User: The target is the Fe-S cluster assembly protein HesB from Bacilli, possibly just one domain of it.

Target sequence: MNITNEAIDFMKDALVEEEIKSVRICTEAGCCGPTLGLIVAAPEATDDVKDFNGLTFAVANDAEAMAENVTLDVESTEDGVSLVLRGLQQTC

Starting nanobody, numbered sequentially along the chain: QVQLQESGGGLVQAGGSLRLSCAASGSSIENLDVGWYRQAPGKQREFVAISAIDFNLLAGSVKGRFTISRDNAKNTVYLQMNSLEPEDTAVYYCNVGFRGRTYWGQGTQVTVSA

Predicted complex (target, then binder):
């Protein structure tokens, strides 16, 4: 799983008052089958952990395949910026 | 300009449930991230959740108890709070970023009694 510099900055700003600067990526049930869920929590022992300039990302074992080619990015429009997961496949 | 109004707070006993609403006006939230934060008296504001377009981000302390959802047709984001505990007592705020500014609602009080 990849994260762009813009998304790192967005996440740091969203979590500026939090002591935990770590995000776990897990599978969750979605309306179209399994999807990715993101949780502000410390890594677990079996997570695949990467640090991005003070923001830690931990991919849970059961999410590794789904997250492999996924990028957490920011999409800019005239109205603002928003977080997106690029490359996430959903079959609705 | 975007205006946000939280509602749905109140007094509830431990183990109970509340659903908070964050109704937006002035712009559509369809392509915007909407966040929930809370602040208890004498404490720093704490992150609760963000409803993003393709996913949600939750605080670990509320995972499994709180669910965030959105209804773009009503321009509203919901925070469903289950299994409430006294430590969830706080004023809950929603926010949104729009055209380089962050807009906050006035907050709704949630009080959980033992």
């Amino acid at each position: 799983m990849n994260i762009t510099n813009e998304a790192i900055d967005f996440m740091k700003d969203a979590l500026v008052e939090e002591e935990i600067k770590s995000v776990r990526i897990c599978t969750e049930a979605g309306c179209c089958g399994p999807t990715l869920g993101l949780i502000v929590a410390a890594p677990e022992a079996t997570d695949d952990v990467k640090d991005f300039n003070g923001l830690t990302f931990a991919v849970a074992n059961d999410a590794e395949a789904m997250a492999e080619n996924v990028t957490l990015d920011v999409e800019s429009t005239e109205d603002g910026v928003s977080l997106v997961l690029r490359g996430l496949q959903q079959t609705c | 300009q975007v205006q946000l109004q939280e509602s749905g707070g109140g007094l509830v006993q431990a183990g109970g449930s509340l659903r908070l609403s964050c109704a937006a006006s002035g712009s559509s939230i369809e392509n915007l991230d909407v966040g929930w934060y809370r602040q208890a008296p004498g404490k720093q504001r704490e992150f609760v959740a963000i409803s993003a377009i393709d996913f949600n981000l939750l605080a670990g302390s509320v995972k499994g108890r709180f669910t965030i959802s959105r209804d773009n047709a009503k321009n509203t984001v919901y925070l469903q709070m289950n299994s409430l505990e006294p430590e969830d007592t706080a004023v809950y705020y929603c926010n949104v970023g729009f055209r380089g500014r962050t807009y906050w609602g006035q907050g709704t009080q949630v009080t959980v009694s033992a």

Model: Every structure and change in binding described here is predicted by computation, not measured.

User: With the starting nanobody as the template, characterise the binding outcome of Phe55Met in CDR2.

Model: Predicted binding is impaired. The binder's Phe55 rests against the target's Leu38, Leu72, Leu83, Val84 and Leu85. Methionine keeps the leucines but loses Val84, and its flexible chain may fit this hydrophobic patch less snugly. Binder residues 33 and 53 gain contacts, while the framework loses some with the target's Ala14, Leu15 and Glu17.

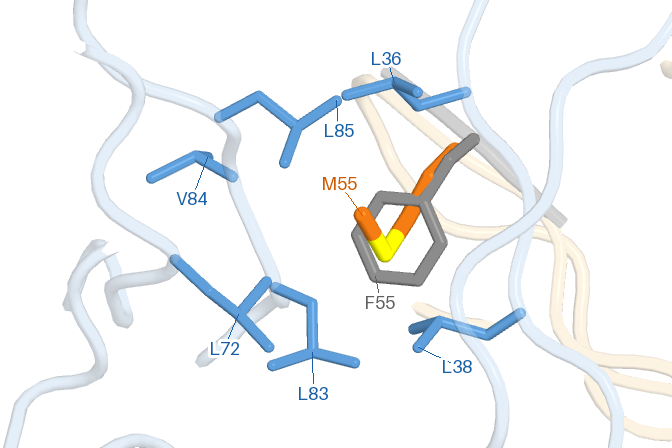
Phe55Met near the target's Leu38, Leu72 and Leu83, with the old side chain gray, the new one orange and target residues blue. Dashes in these pictures mark polar contacts in a single prediction; some don't hold up in repeat predictions, and the text doesn't count them.

User: True or false: relative to the template, Ile53Phe with Phe55Met would favor binding.

Model: False; the pair is predicted to disfavor it. Position 53, also in CDR2, goes from grazing the target to making a backbone hydrogen bond with its Ser82, but Met55 misses both Leu72 and Val84. Phe53 does not rescue the methionine mutant.

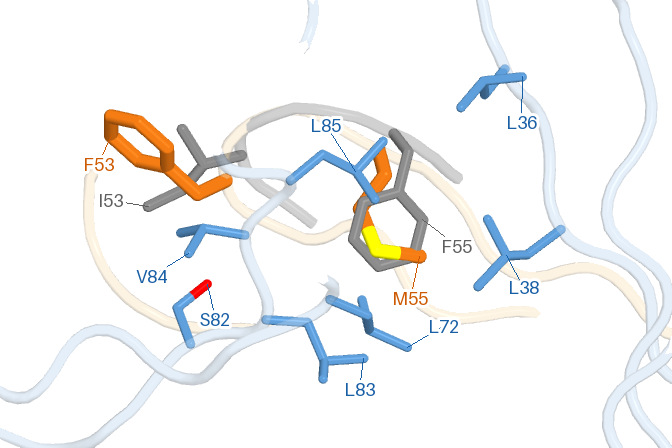
Ile53Phe and Phe55Met with the target's Leu38, Ser82, Leu83 and Leu85.

User: Would Ile53Ser, Phe55Tyr and Leu58Val together disrupt binding?

Model: Yes, severely, according to the prediction. No reliable bound arrangement emerges, so there are no new contacts to read. A tyrosine hydroxyl among the target's leucines could be costly, but any of these CDR2 substitutions may contribute.

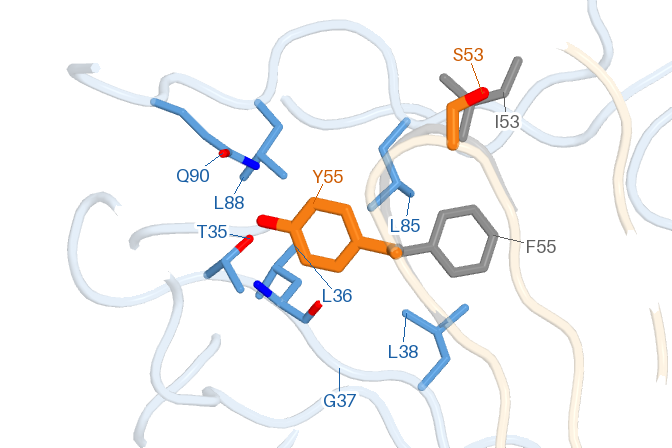
Ile53Ser and Phe55Tyr, overlaid on the template's pose, near the target's Leu36, Leu38 and Leu85.

User: What is the binding outcome of Asp54Asn?

Model: Predicted binding improves, and this mutant becomes the template. Asparagine keeps the hydrogen bond to the backbone of the target's Leu85 and now also packs against that residue. The binder's Ala52 reaches the target's Leu83, although its Arg45 loses a salt bridge to Glu17. A neutral amide probably suits this hydrophobic edge of an acidic target better than a carboxylate does.

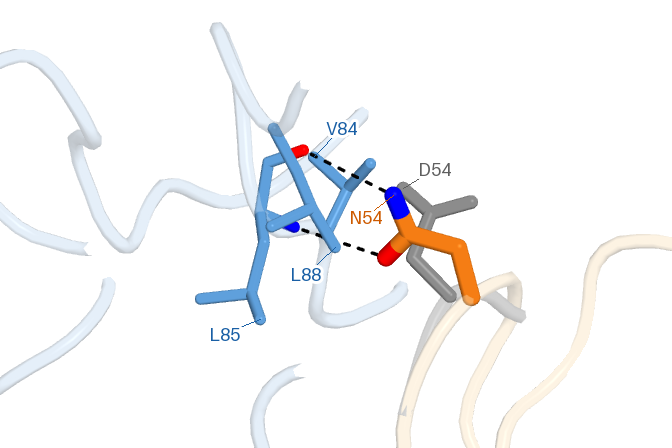
Asp54Asn beside the target's Val84, Leu85 and Leu88.

User: True or false: combining Phe55Val, Leu58Ile and Gly97Asp would favor binding.

Model: True in the prediction, and all three enter the template. Val55 gives up the target's Leu72 and Val84 but holds Leu38, Leu83 and Leu85, so an aromatic ring appears unnecessary. Ile58 keeps the backbone hydrogen bonds to the target's Leu38 and Val40 and adds packing on Ile39. In CDR3, Asp97 only brushes the target's Asp79, as glycine does. Valine and isoleucine both suit extended backbones, which may help, but no single substitution can be credited.

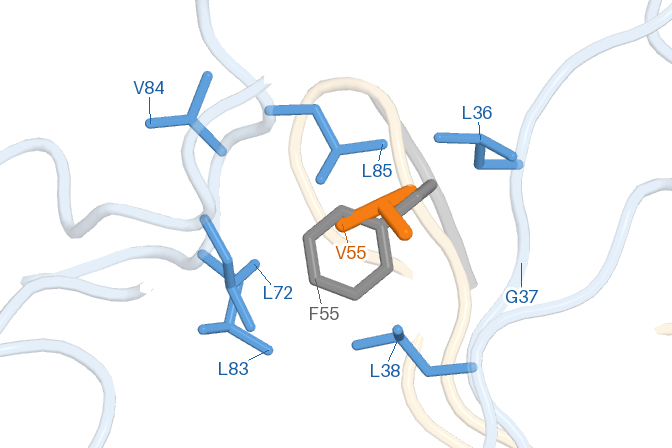
Phe55Val facing the target's Leu38, Leu83 and Leu85.

User: Would Ser27Arg, Asp97His and Phe98Asp disrupt binding?

Model: Yes, modelled binding weakens. Arg27 in CDR1 gains a salt bridge to the target's Asp79, but the binder's Arg99 loses its own. His97 makes no lasting contact, and Asp98 gives up phenylalanine's packing on Asp79. Placing one carboxylate near another may be part of the cost.

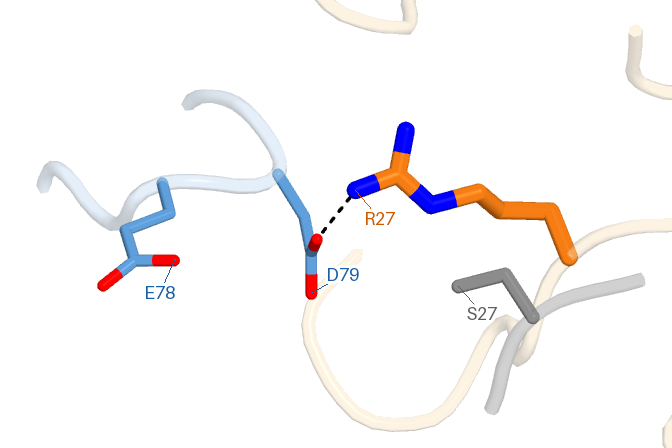
Ser27Arg near the target's Glu78 and Asp79.

User: Characterise the outcome of Asn31Ser, Asn56Tyr and Phe98Leu together.

Model: Predicted binding is impaired. Ser31 remains marginal, Tyr56 keeps the backbone hydrogen bond to the target's Leu38, and Leu98 still lies against Asp79. The binder's Leu32 loses its packing on that aspartate, but the contacts otherwise explain little.

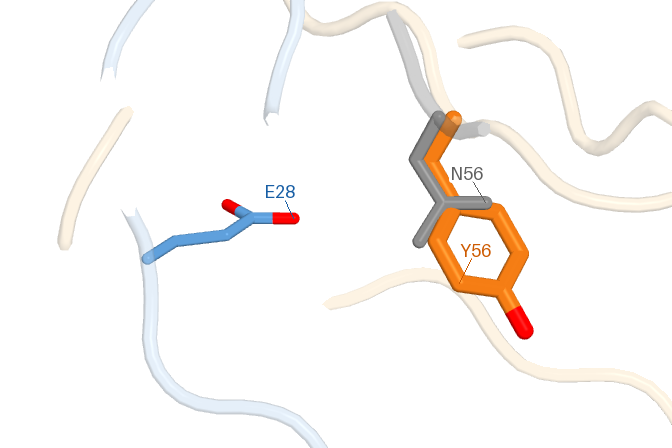
Asn56Tyr with the target's Glu28.

User: True or false: Val55Asn with Arg99Tyr would favor binding.

Model: False; a large loss is predicted. Asn55 hydrogen-bonds to the backbone of the target's Leu83 but leaves Leu38, and the binder's Asn56 loses its backbone bond there too. Tyr99 still touches the target's Glu78 and Asp79 but cannot make arginine's salt bridges to them. Both a polar group among leucines and the lost positive charge are plausible causes.

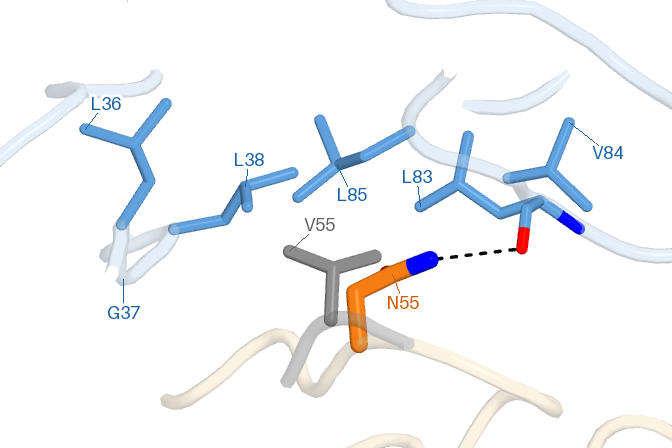
Val55Asn near the target's Leu38, Leu83 and Leu85.

User: Would Asn31Leu and Asp33Pro in CDR1 disrupt binding?

Model: No, they are predicted to enhance it, and both join the template. Asp33 hydrogen-bonds to the target's Ser82 and the backbone of Leu83; proline trades those bonds for packing on Phe10, Val81 and Ser82. The binder's Ile53 gains a backbone hydrogen bond with Leu83, while Leu31 only skims the surface. A rigid, nonpolar ring may suit this spot, though the two substitutions cannot be separated.

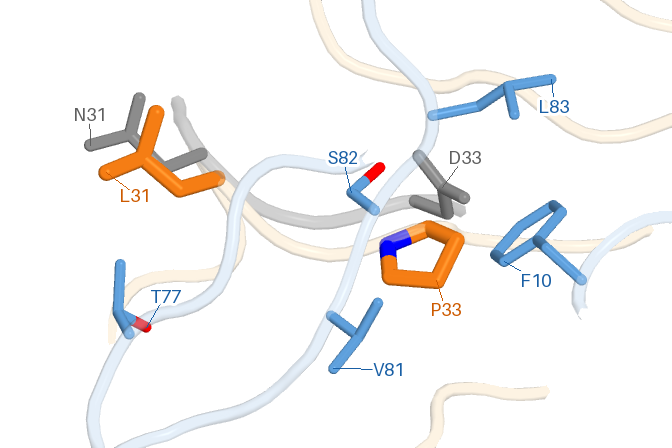
Asn31Leu and Asp33Pro with the target's Phe10, Thr77, Val81 and Ser82.

User: What is the binding outcome of Leu31Met?

Model: Predicted binding is essentially unchanged, so the template keeps leucine. Methionine settles against the target's Glu75 and Thr77, where leucine makes little contact. Nonpolar packing on these polar residues apparently adds little.

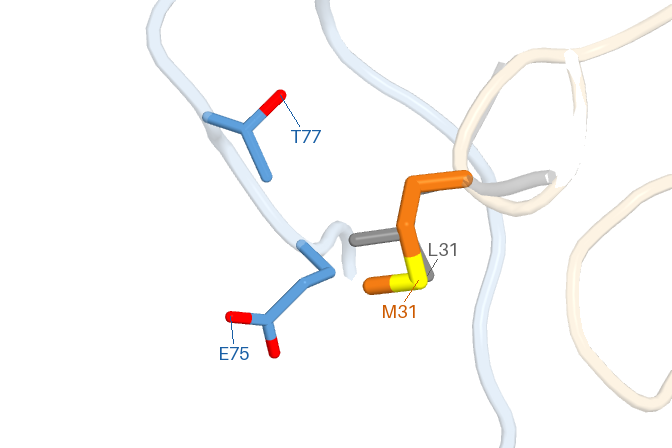
Leu31Met beside the target's Glu75 and Thr77.

User: True or false: Ile50Trp in CDR2 would favor binding.

Model: False; it is predicted to disfavor binding strongly. Isoleucine hardly reaches the target's Phe10 and Ala14, whereas tryptophan presses on Phe10 and Leu83. Meanwhile the binder's Leu57 exchanges contact with the target's Val23 for Ile39. Despite the added packing, the bulky ring probably crowds the interface.

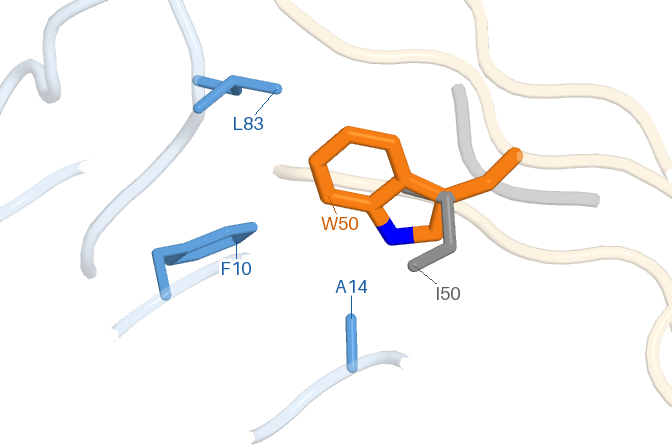
Ile50Trp near the target's Phe10, Ala14 and Leu83.

User: Would Leu32Pro, Asn56Gly and Ala59Gly disrupt binding?

Model: Yes, predicted binding falls sharply, and the mutant has no dependable placement on the target. In the template, Leu32 lies against the target's Asp79 and Gly80, and Asn56 bonds to the backbone of Leu38. Proline could distort CDR1, and two glycines could loosen CDR2, but both ideas are conjecture.

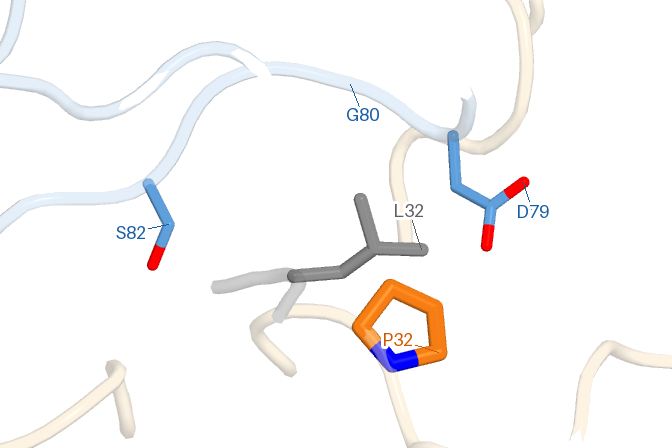
Leu32Pro near the target's Asp79, Gly80 and Ser82.

User: Characterise the outcome of Asn54Glu, Leu57Tyr and Ala59Leu.

Model: Predicted binding is greatly impaired. Leu57 sits among the target's Val23, Leu38 and Val40, and tyrosine extends further to Met11, Ala14 and Leu15. Leu59 packs on Val40, while Glu54 keeps the bond to Leu85 but restores a negative charge. The binder's Ile53 loses its backbone bond to Leu83 and some packing. Added bulk may push CDR2 out of place, and the charge may also hurt.

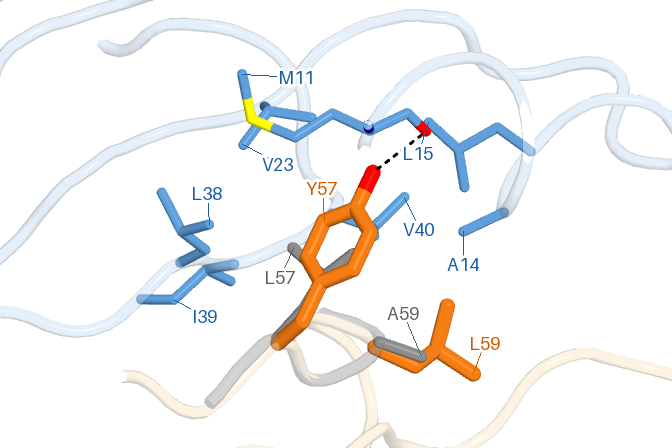
Leu57Tyr and Ala59Leu with the target's Met11, Leu15, Val23 and Val40.

User: True or false: Asn56Leu would favor binding.

Model: False; predicted binding declines. The backbone hydrogen bond to the target's Leu38 survives, but leucine finds nothing to pack against, and the binder's Ile53 loses its hold on Leu83 and Val84. Asparagine may help maintain the loop's shape, or simply tolerate solvent better.

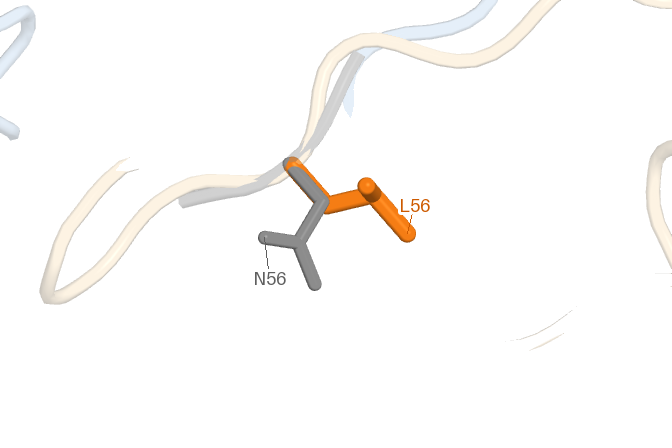
Asn56Leu, with no target residue close enough to be drawn.

User: Would Leu32Tyr with Leu57Phe disrupt binding?

Model: Yes, the predicted loss is large. Tyr32 retains leucine's packing and adds hydrogen bonds to the target's Thr77 and Asp79. Phe57 adds contact with Met11, Ala14 and Leu15, as tyrosine does. These gains do not explain the result. Crowding at 57 would fit both aromatic mutants, though neither isolates that position.

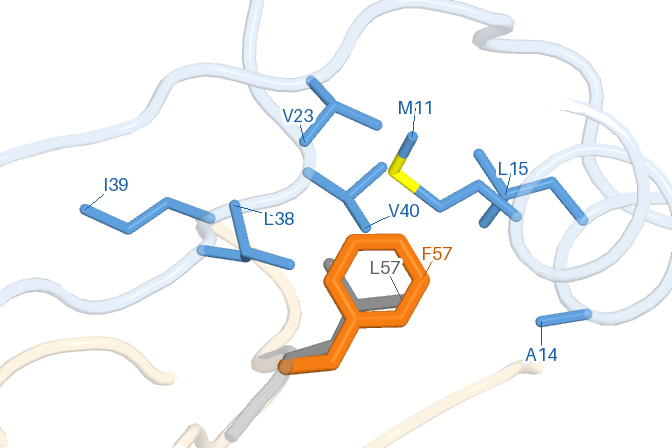
Leu57Phe among the target's Met11, Leu15, Val23, Leu38 and Val40.

User: What is the binding outcome of Val55Leu with Asn56Tyr?

Model: Predicted binding is impaired. Leu55 adds the target's Val84 to valine's contacts, and Tyr56 preserves the backbone bond to Leu38, so the contacts show no obvious cause. Every mutant that replaces the binder's Asn56 fares worse, which casts suspicion on the tyrosine.

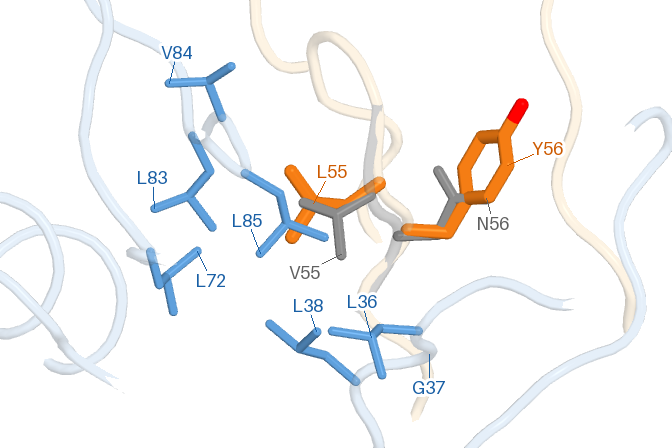
Val55Leu and Asn56Tyr with the target's Leu38, Leu83, Val84 and Leu85.

User: True or false: Leu32Gly, Val55Ile and Ile58Arg would favor binding.

Model: False; modelled binding is far weaker. Gly32 loses the packing on the target's Asp79 and Gly80, while Ile55 additionally reaches Gly37 and Leu72. Arg58 keeps the backbone bonds but trades packing on Ile39 for a salt bridge to Glu28. The binder's Lys63 also ends up near the target's Arg24. Lost packing and repulsion between those positive charges may outweigh the gains.

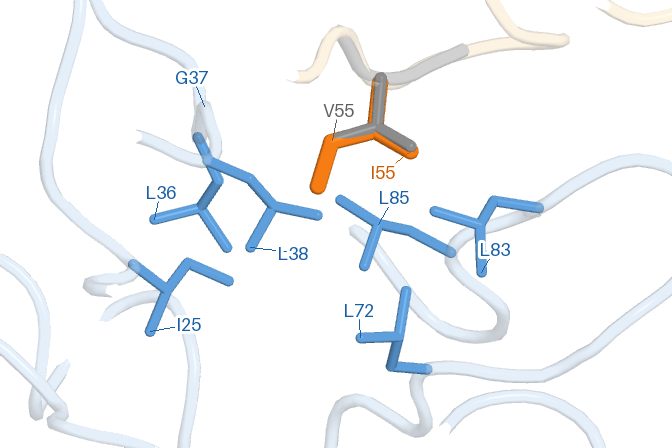
Val55Ile near the target's Gly37, Leu38, Leu72 and Leu83.

User: Would Phe98Arg disrupt binding?

Model: No, predicted binding looks undisturbed, and the template keeps phenylalanine. Arginine also packs on the target's Asp79 and adds a salt bridge. The binder's Arg99 already pairs with that aspartate, so a second positive partner may offer little.

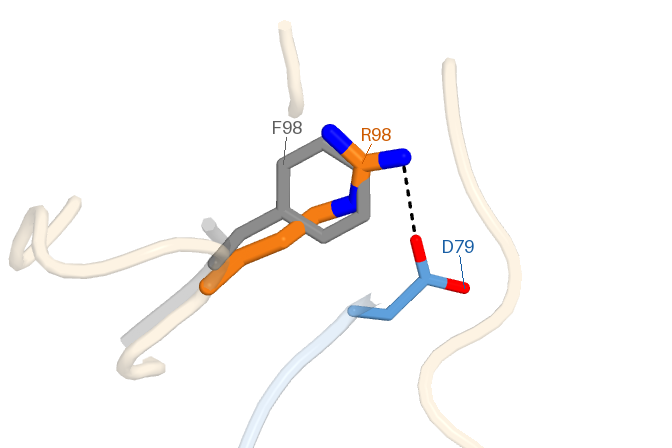
Phe98Arg beside the target's Asp79.

User: Characterise the outcome of Leu57Asp with Asp97Glu.

Model: Predicted binding is severely impaired, with no trustworthy model of the complex. In the template's arrangement, Asp57 would bury a charge among the target's Val23, Leu38 and Val40. That seems likelier to matter than lengthening the binder's peripheral Asp97, although the two change together.

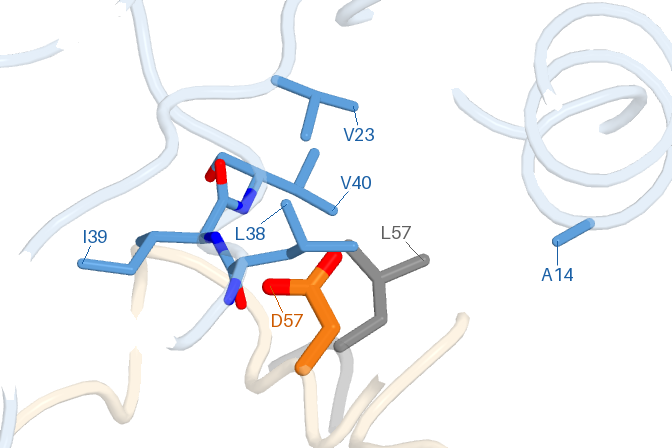
Leu57Asp, overlaid on the template's pose, near the target's Val23, Leu38 and Val40.

User: Which design is best overall, and what does this target want from a binder?

Model: The best carries Asn31Leu, Asp33Pro, Asp54Asn, Phe55Val, Leu58Ile and Gly97Asp. It is predicted to bind far better than the starting nanobody, with a confidently modelled interface.

Final sequence: QVQLQESGGGLVQAGGSLRLSCAASGSSIELLPVGWYRQAPGKQREFVAISAINVNLIAGSVKGRFTISRDNAKNTVYLQMNSLEPEDTAVYYCNVDFRGRTYWGQGTQVTVSA

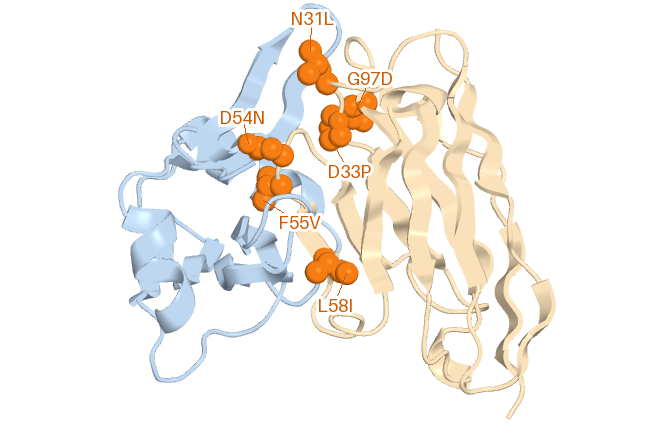
The whole final complex, with the target pale blue, the binder pale orange and side chains that differ from the start as orange spheres.

The predictions favor an interface built around CDR2, with backbone hydrogen bonds from binder positions 53, 56, 58 and neighboring 60 to the target's Leu83, Leu38 and Val40. Moderately sized aliphatic side chains fill in around them: the binder's Val55 against the target's leucines, Leu57 against Val23, Leu38 and Val40, and Ile58 against Ile39. Asparagine is preferred to aspartate at binder position 54 and to leucine at 56.

Around that core, the favored design packs Pro33 on the target's Phe10 and Leu32 on its Asp79 and Gly80. The binder's Arg99 and Arg45 answer the target's Asp79 and Glu17 with positive charge. Binder position 31 accepts leucine or methionine, and 98 accepts phenylalanine or arginine.

The predictions argue against tryptophan at binder position 50 and methionine in place of Phe55. Less certainly, because the evidence comes from combined substitutions, they disfavor polar residues at 55, aromatic or acidic ones at 57, and glycine or proline at 32. Extra contacts and salt bridges do not by themselves improve predicted binding; side chains that fit while preserving the backbone pairing appear to matter more.